Side-chain changes in a minibinder for a GIY-YIG nuclease

The target is a GIY-YIG nuclease family protein from Bacteroidota: MASVYILFSFTAGKYYTGVTKDLEKRIEYHLSREFRNSYTAKYSDWELYLEISDLPLGTALKMESHIKRMKSKNYIQNLKKYPEMVEKLISKYR

The starting binder, which serves as the first lead, is: QSLAERLRRLFRRRSRFRRSGDGRNPARVRTPSGRTLFFSFREADLSASERARILRYARRALRQ

This is the structural model for those sequences.
Amino acid sequence: MASVYILFSFTAGKYYTGVTKDLEKRIEYHLSREFRNSYTAKYSDWELYLEISDLPLGTALKMESHIKRMKSKNYIQNLKKYPEMVEKLISKYR
Amino acid sequence: QSLAERLRRLFRRRSRFRRSGDGRNPARVRTPSGRTLFFSFREADLSASERARILRYARRALRQ
């Protein structure tokens, strides 16, 4: 099972979307600066903005691709505000 | 006073800012409202305005 997660940096005004099977371990990776040129390593402050858990990996990957293709801060904000949008997205990519 | 010390004081027991061998100050914080914040910075990489923005954000997040 996997999760789709979205991070937000207030000082950058930017969102990051990812998929993981272990969110705790993935957050520790983002805290680390071992990998140069990581998108999240460039900015200093992050919030775990949204987590969508307990997904089949294939579903999570399709949802991640969709969210990234939208390139829309408003879309991401609406996903957090309206749980039914998340449910519809999960159903679409089952 | 460093940004790490100011943030540690602001969040008290909610986070631990540790200094790594490469000068970073990583930390994770969970606010009373359930928001999860995390920070990773070197003091040397931040301008005064960047420090101020981070502090302002942290204070607002604590209020919400």

All structures and outcomes here are computed predictions, and none comes from an experiment.

Is predicted binding gained or reduced with glutamate in place of the binder's Arg16, proline in place of Gly21 and tryptophan in place of Phe38? It is greatly reduced. Of these, only Phe38 has steady contacts, nestling against target Leu7, Ile27, His30, Leu31 and Trp46. A larger ring may fit poorly in this setting, but the variant has no reliable modelled position, and the other changes could also contribute.

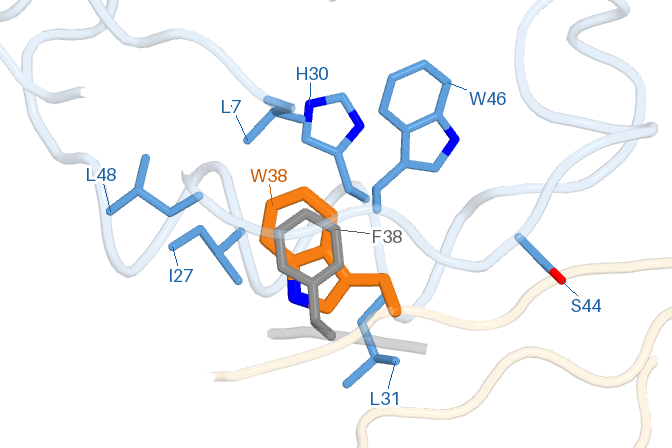
Tryptophan in place of Phe38 near target Ile27, Leu31 and Trp46, with the old side chain gray, the new one orange and target residues blue. Each close-up shows one of several predicted models, with close polar atoms joined by dashes; the text goes by what most predictions agree on, which may be fewer bonds.

Do asparagine in place of Phe38, leucine in place of Arg53 and phenylalanine in place of Tyr57 disrupt association with the target? Yes, predicted association is badly disrupted, and no clear complex emerges. In the current lead, Arg53 touches target Thr11, while Tyr57 rests on target Phe10 and hydrogen-bonds to target Glu47. Small, polar asparagine probably covers the hydrophobic patch under position 38 poorly, though its effect is not isolated.

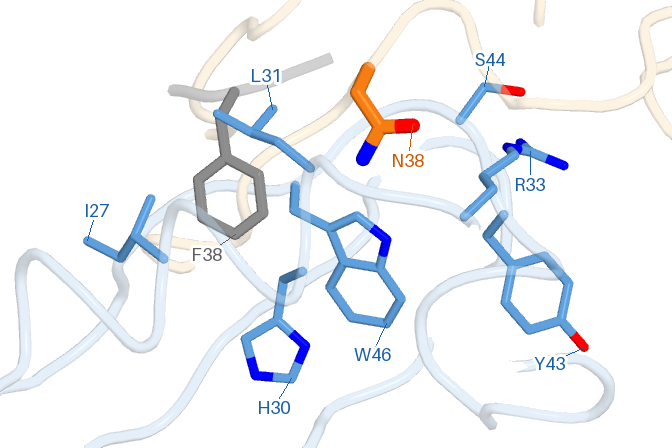
Asparagine in place of Phe38, overlaid on the lead's pose near target Ile27, Leu31 and Trp46.

How do lysine in place of Leu37, tyrosine in place of Asp45 and phenylalanine in place of Tyr57 rate as changes to the binder? Very harmful, the prediction suggests. Leu37 lies against target Glu47, and binder Asp45 has no steady partner. Both residues beside that glutamate change character, one gaining charge and the other losing a hydroxyl, but without a dependable structure the cause stays open.

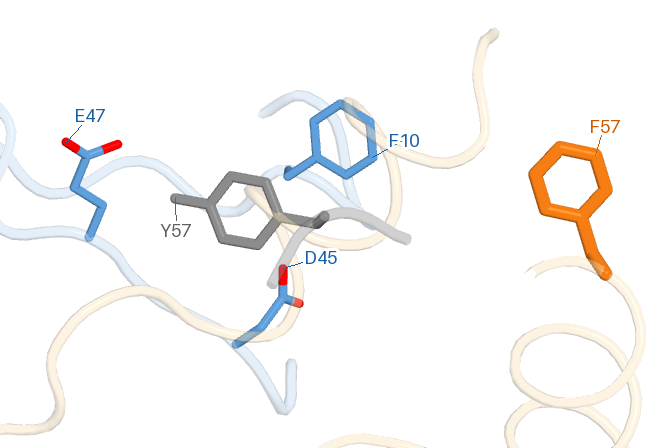
Phenylalanine in place of Tyr57, overlaid on the lead's pose near target Phe10, Asp45 and Glu47.

Do glutamate in place of Pro26, aspartate in place of Phe38 and alanine in place of Phe39 damage binding? They do; predicted binding suffers severely, and the binder's placement becomes uncertain. Pro26 and Phe38 both touch target Leu31, so acids here would plausibly force charge against a nonpolar surface. Alanine also removes the ring that leans on target Asp45.

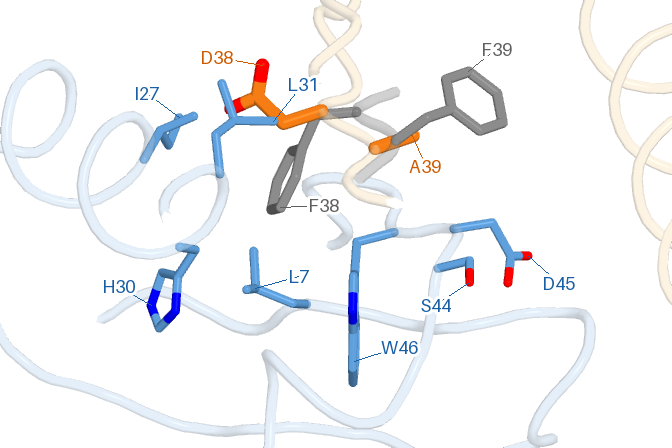
Aspartate and alanine in place of Phe38 and Phe39, overlaid on the lead's pose near target Leu31, Asp45 and Trp46.

Does the variant with tryptophan in place of Phe38 and isoleucine in place of Tyr57 outperform the current lead? No, it is predicted to underperform by a wide margin. It enlarges the ring facing target Ile27 and Leu31 and shrinks the side chain facing target Phe10. No trustworthy arrangement results, so neither change can be singled out.

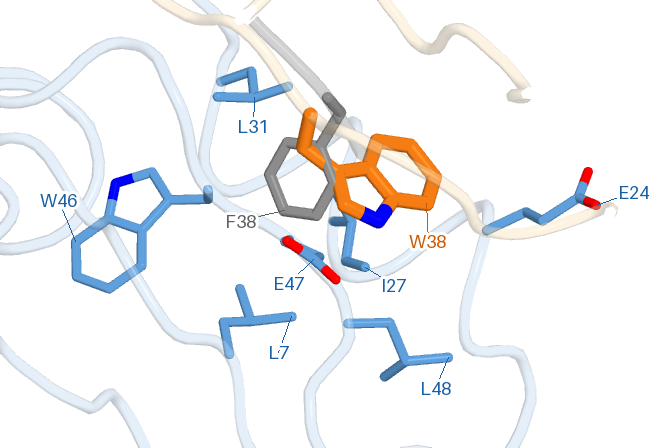
Tryptophan in place of Phe38 near target Ile27, Leu31 and Leu48.

If you are considering the variant with tyrosine in place of Phe38 and methionine in place of Phe41, should you expect better or worse binding? Much worse; computed binding drops and no definite complex forms. Phe41 only grazes target Ser44, so suspicion falls on position 38, where a hydroxyl could be costly to bury among nonpolar residues.

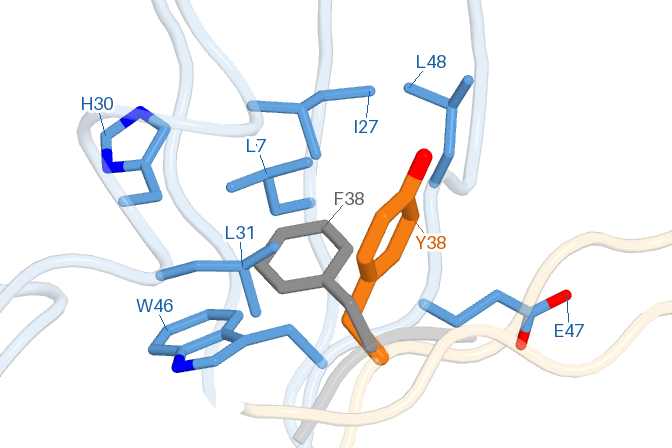
Tyrosine in place of Phe38, overlaid on the lead's pose near target Leu7, Ile27 and Trp46.

Is binding gained or reduced with methionine in place of Ser40, leucine in place of Arg53 and asparagine in place of Tyr57? It is sharply reduced in the prediction, with no settled placement. Ser40 hydrogen-bonds to the backbone of target Leu31 and pairs its own backbone with target Ser44. Methionine may crowd that spot, while the other changes alter the helix face meeting target Phe10 and Thr11.

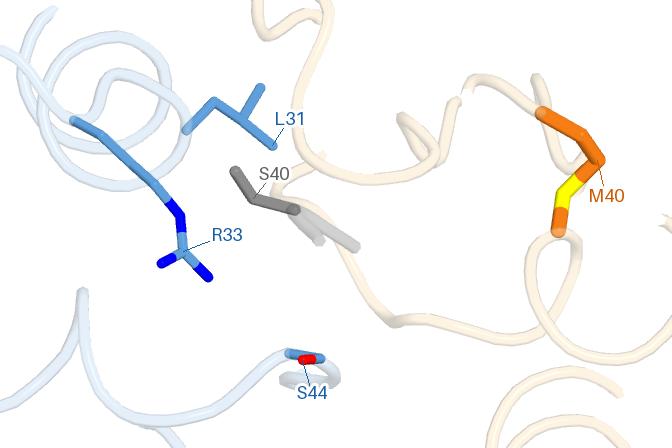
Methionine in place of Ser40, overlaid on the lead's pose near target Leu31, Arg33 and Ser44.

Do tryptophan in place of Thr36, methionine in place of Phe38 and tyrosine in place of Phe39 disrupt association? Yes, modelled association is heavily disrupted. All three sit on the binder's third strand, where Thr36 and Phe38 form backbone hydrogen bonds with target Leu48 and Trp46. Added bulk at 36 and a flexible chain at 38 might upset this pairing, though the new contacts cannot be read reliably.

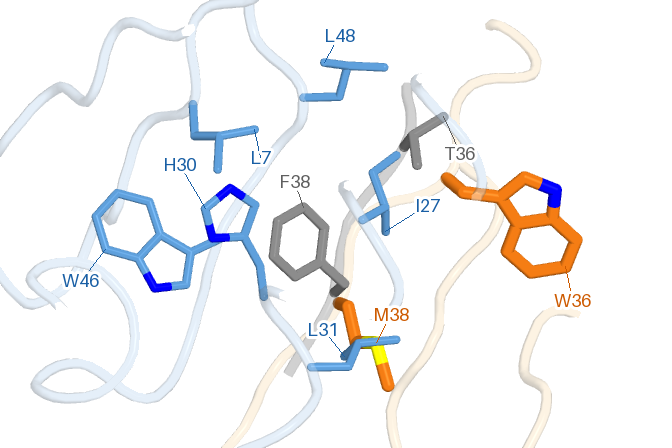
Tryptophan and methionine in place of Thr36 and Phe38, overlaid on the lead's pose near target Trp46 and Leu48.

How do threonine in place of Arg28, valine in place of Phe38 and asparagine in place of Leu46 rate? Most likely very harmful to predicted binding, leaving no convincing complex. Threonine cannot reproduce the salt bridges from Arg28 to target Glu24 and Glu28, and valine probably underfills the hydrophobic patch. Binder Leu46, in a loop, has no steady contact to lose.

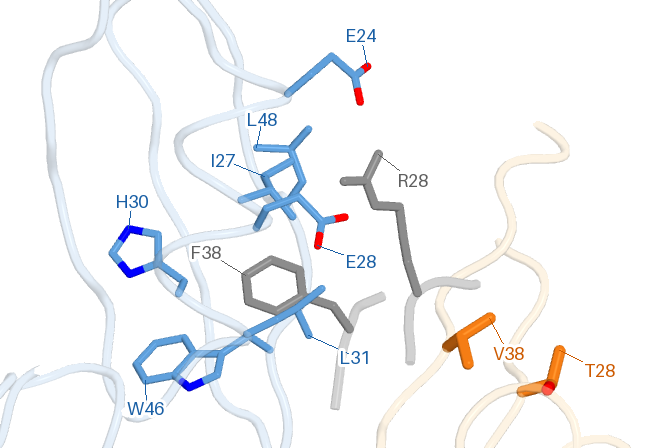
Threonine and valine in place of Arg28 and Phe38, overlaid on the lead's pose near target Glu24, Ile27 and Glu28.

Do leucine in place of Ile54 and isoleucine in place of Tyr57 damage binding? They don't; predicted binding improves greatly, and this variant becomes the current lead. On the binder's second helix, position 54 trades target Thr11 for target Tyr43, while Ile57 still meets target Phe10 but gives up the hydrogen bond to target Glu47. Binder Leu46 also reaches Tyr43, and binder Arg53 bonds to the backbone of Thr11. Binder Arg18 takes over the salt bridge to target Glu28 from Arg28, which also leaves target Ile27, and binder Arg24 leaves target Ser32. Nonpolar cover for the Tyr43 ring may explain the gain, although neither change is tested alone.

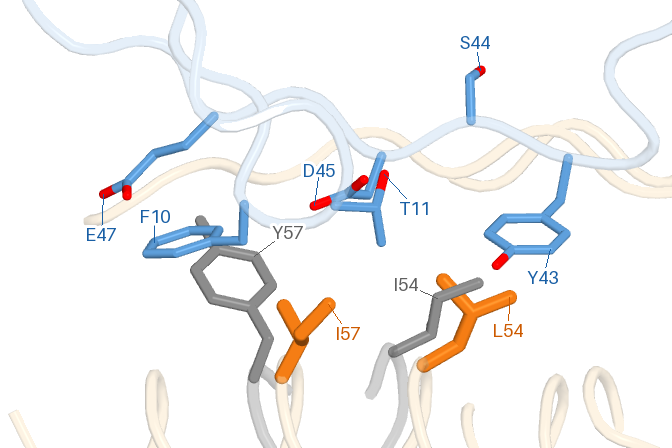
Leucine and isoleucine in place of Ile54 and Tyr57 near target Phe10, Thr11 and Tyr43.

Does the variant with leucine in place of Arg24 and histidine in place of Phe38 outperform the current lead? No, its computed binding falls far short, and its position is unresolved. In this lead, Arg24 lies against target Phe35, and Phe38 covers target Ile27, Leu31 and Trp46. Histidine keeps a ring but may be too polar for that surface.

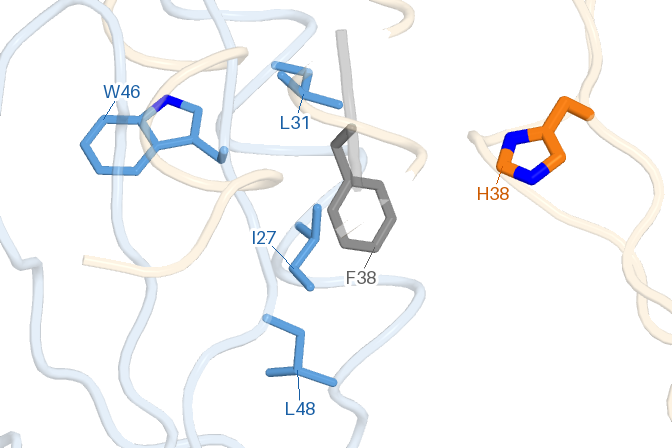
Histidine in place of Phe38, overlaid on the lead's pose near target Ile27, Leu31 and Trp46.

If you order the variant with tryptophan in place of Phe38 and lysine in place of Arg51, should you expect better or worse binding? Far worse, by prediction. Trp38 keeps the backbone bond to target Trp46 and the contacts with target Ile27 and Leu31, but its ring meets target Leu48 instead of Trp46. Binder Ile57 picks up target Asp45, and position 51 has no steady contact either way. These modest shifts don't explain so large a drop.

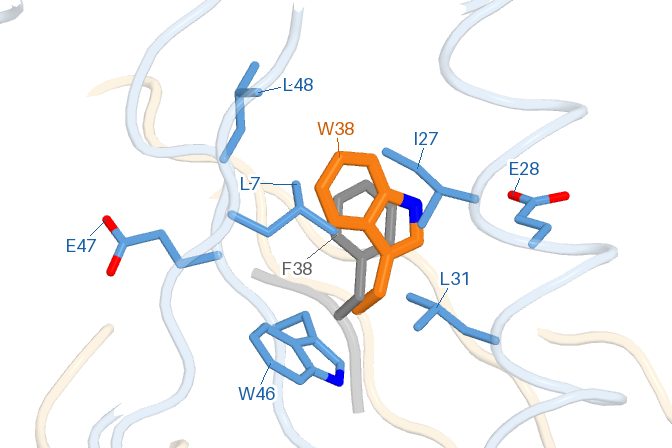
Tryptophan in place of Phe38 near target Leu31, Trp46 and Leu48.

Is binding gained or reduced with threonine in place of Arg28 and valine in place of Glu50? Predicted binding is much reduced, and the binder cannot be placed with confidence. Arg28 pairs with target Glu24, while Glu50 pairs with target Lys42 and touches target Tyr43. Neither neutral replacement can form a salt bridge, which suggests that at least one of these charge pairs matters.

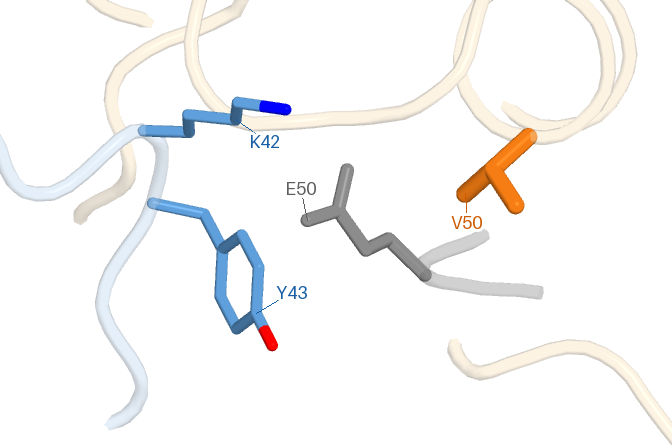
Valine in place of Glu50, overlaid on the lead's pose near target Lys42 and Tyr43.

Do proline in place of Gly21, tryptophan in place of Phe38 and asparagine in place of Ser40 disrupt association? Yes, severely, and the prediction offers no firm arrangement. In the current lead, Ser40 touches target Phe35 and pairs with the backbone of target Ser44. Enlarging two residues on this strand may hinder pairing, and proline could strain the binder's loop.

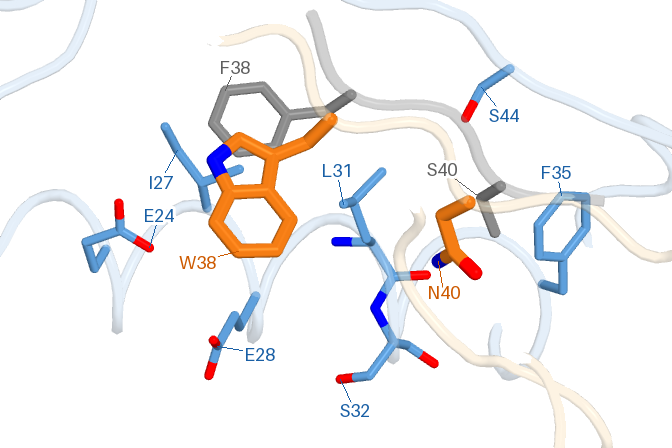
Tryptophan and asparagine in place of Phe38 and Ser40, overlaid on the lead's pose near target Leu31, Phe35 and Ser44.

How do glutamate in place of Arg16, tryptophan in place of Phe38 and asparagine in place of Ser40 rate? Very harmful to computed binding, again with no reliable complex. The strand changes shared with the previous variant are the likeliest cause. Arg16 has no steady contact in this lead, though an acid there might be repelled by the target's glutamates.

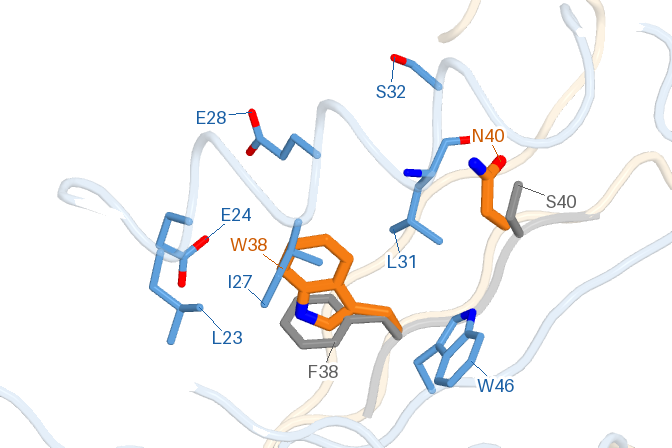
Tryptophan and asparagine in place of Phe38 and Ser40, overlaid on the lead's pose near target Ile27, Leu31 and Trp46.

Do tyrosine in place of Arg18, aspartate in place of Phe41 and glycine in place of Leu46 damage binding? They do; modelled binding suffers greatly, and the fit becomes ill defined. Arg18 supplies a salt bridge to target Glu28, while Phe41 and Leu46 lie against target Tyr43. Losing that charge and that nonpolar cover could both contribute.

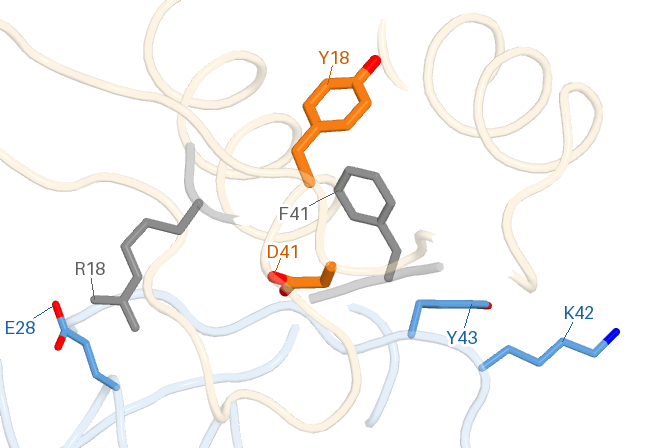
Tyrosine and aspartate in place of Arg18 and Phe41, overlaid on the lead's pose near target Glu28, Lys42 and Tyr43.

Does the variant with leucines in place of Ser20 and Pro26 and tryptophan in place of Phe38 outperform the current lead? Yes, it is predicted to bind better, and all three changes carry forward. Where Ser20 and Pro26 have no steady partners, Leu20 reaches target Ser32 and Leu26 meets target Glu28 and Leu31. Binder Arg24 gains a hydrogen bond to the backbone of target Leu31, and Ser40 gains one to target Ser44. Trp38 makes the same contacts as in the Lys51 variant, so the leucines may supply the gain or help accommodate the larger ring.

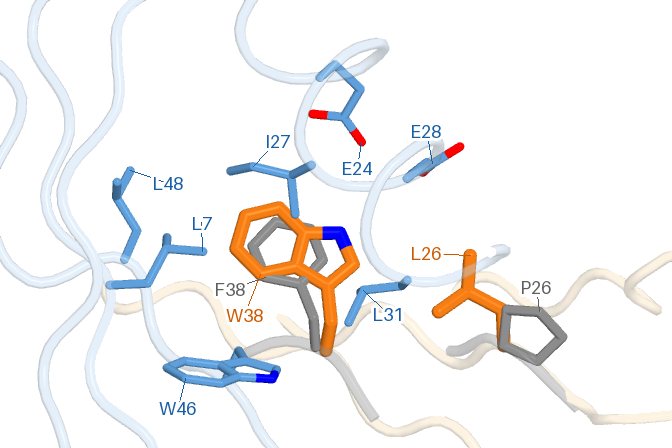
Leucine and tryptophan in place of Pro26 and Phe38 near target Ile27, Glu28, Leu31 and Leu48.

If you are weighing the variant with tryptophan in place of binder Asp45, valine in place of Leu46 and histidine in place of Ile57, should you expect better or worse binding? Much worse; predicted binding drops steeply. The loop loses a hydrogen bond to target Lys42 and its contact with target Tyr43, and both new loop residues merely brush Lys42. The salt bridge from binder Glu50 to that lysine also disappears. His57 keeps target Phe10 and adds a hydrogen bond to target Asp45, apparently too little to compensate.

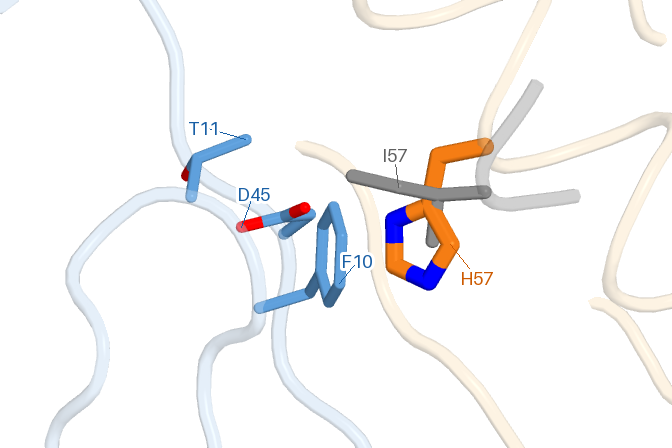
Histidine in place of Ile57 near target Phe10, Thr11 and Asp45.

The best design overall carries Leu20, Leu26, Trp38, Leu54 and Ile57, and is predicted to bind far better than the starting binder: QSLAERLRRLFRRRSRFRRLGDGRNLARVRTPSGRTLWFSFREADLSASERARLLRIARRALRQ

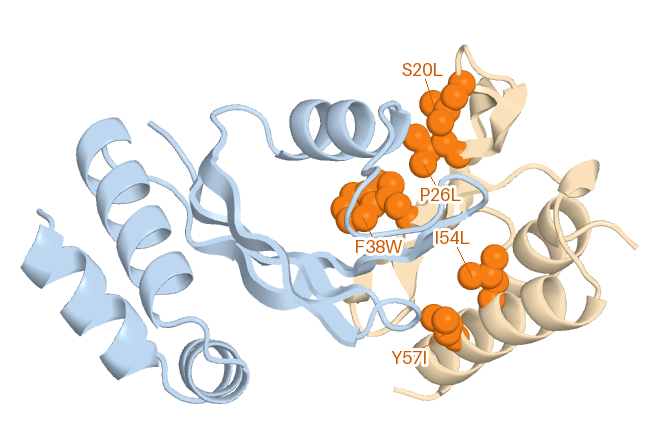
The whole final complex, with the target pale blue, the binder pale orange and side chains that differ from the start as orange spheres.

The predictions favor a binder strand whose positions 36, 38 and 40 pair with the backbone of target Leu48, Trp46 and Ser44. Position 38 appears to need a large, mostly nonpolar ring over target Ile27 and Leu31: phenylalanine, or tryptophan, which succeeds here only alongside leucines at 20 and 26. Aliphatic side chains suit the target's exposed rings, with binder Leu46 and Leu54 on Tyr43 and binder Ile57 on Phe10. Complementary charges surround these contacts, as binder arginines 16, 18 and 28 meet the target's Glu24 and Glu28 patch, Arg35 meets target Glu47, and Glu50 meets target Lys42.

Although every change comes in company, the predictions argue against small, polar or charged residues at 38, larger residues at 40, neutralizing the salt bridges, and disturbing the binder loop at 45 and 46 that holds target Lys42 and Tyr43.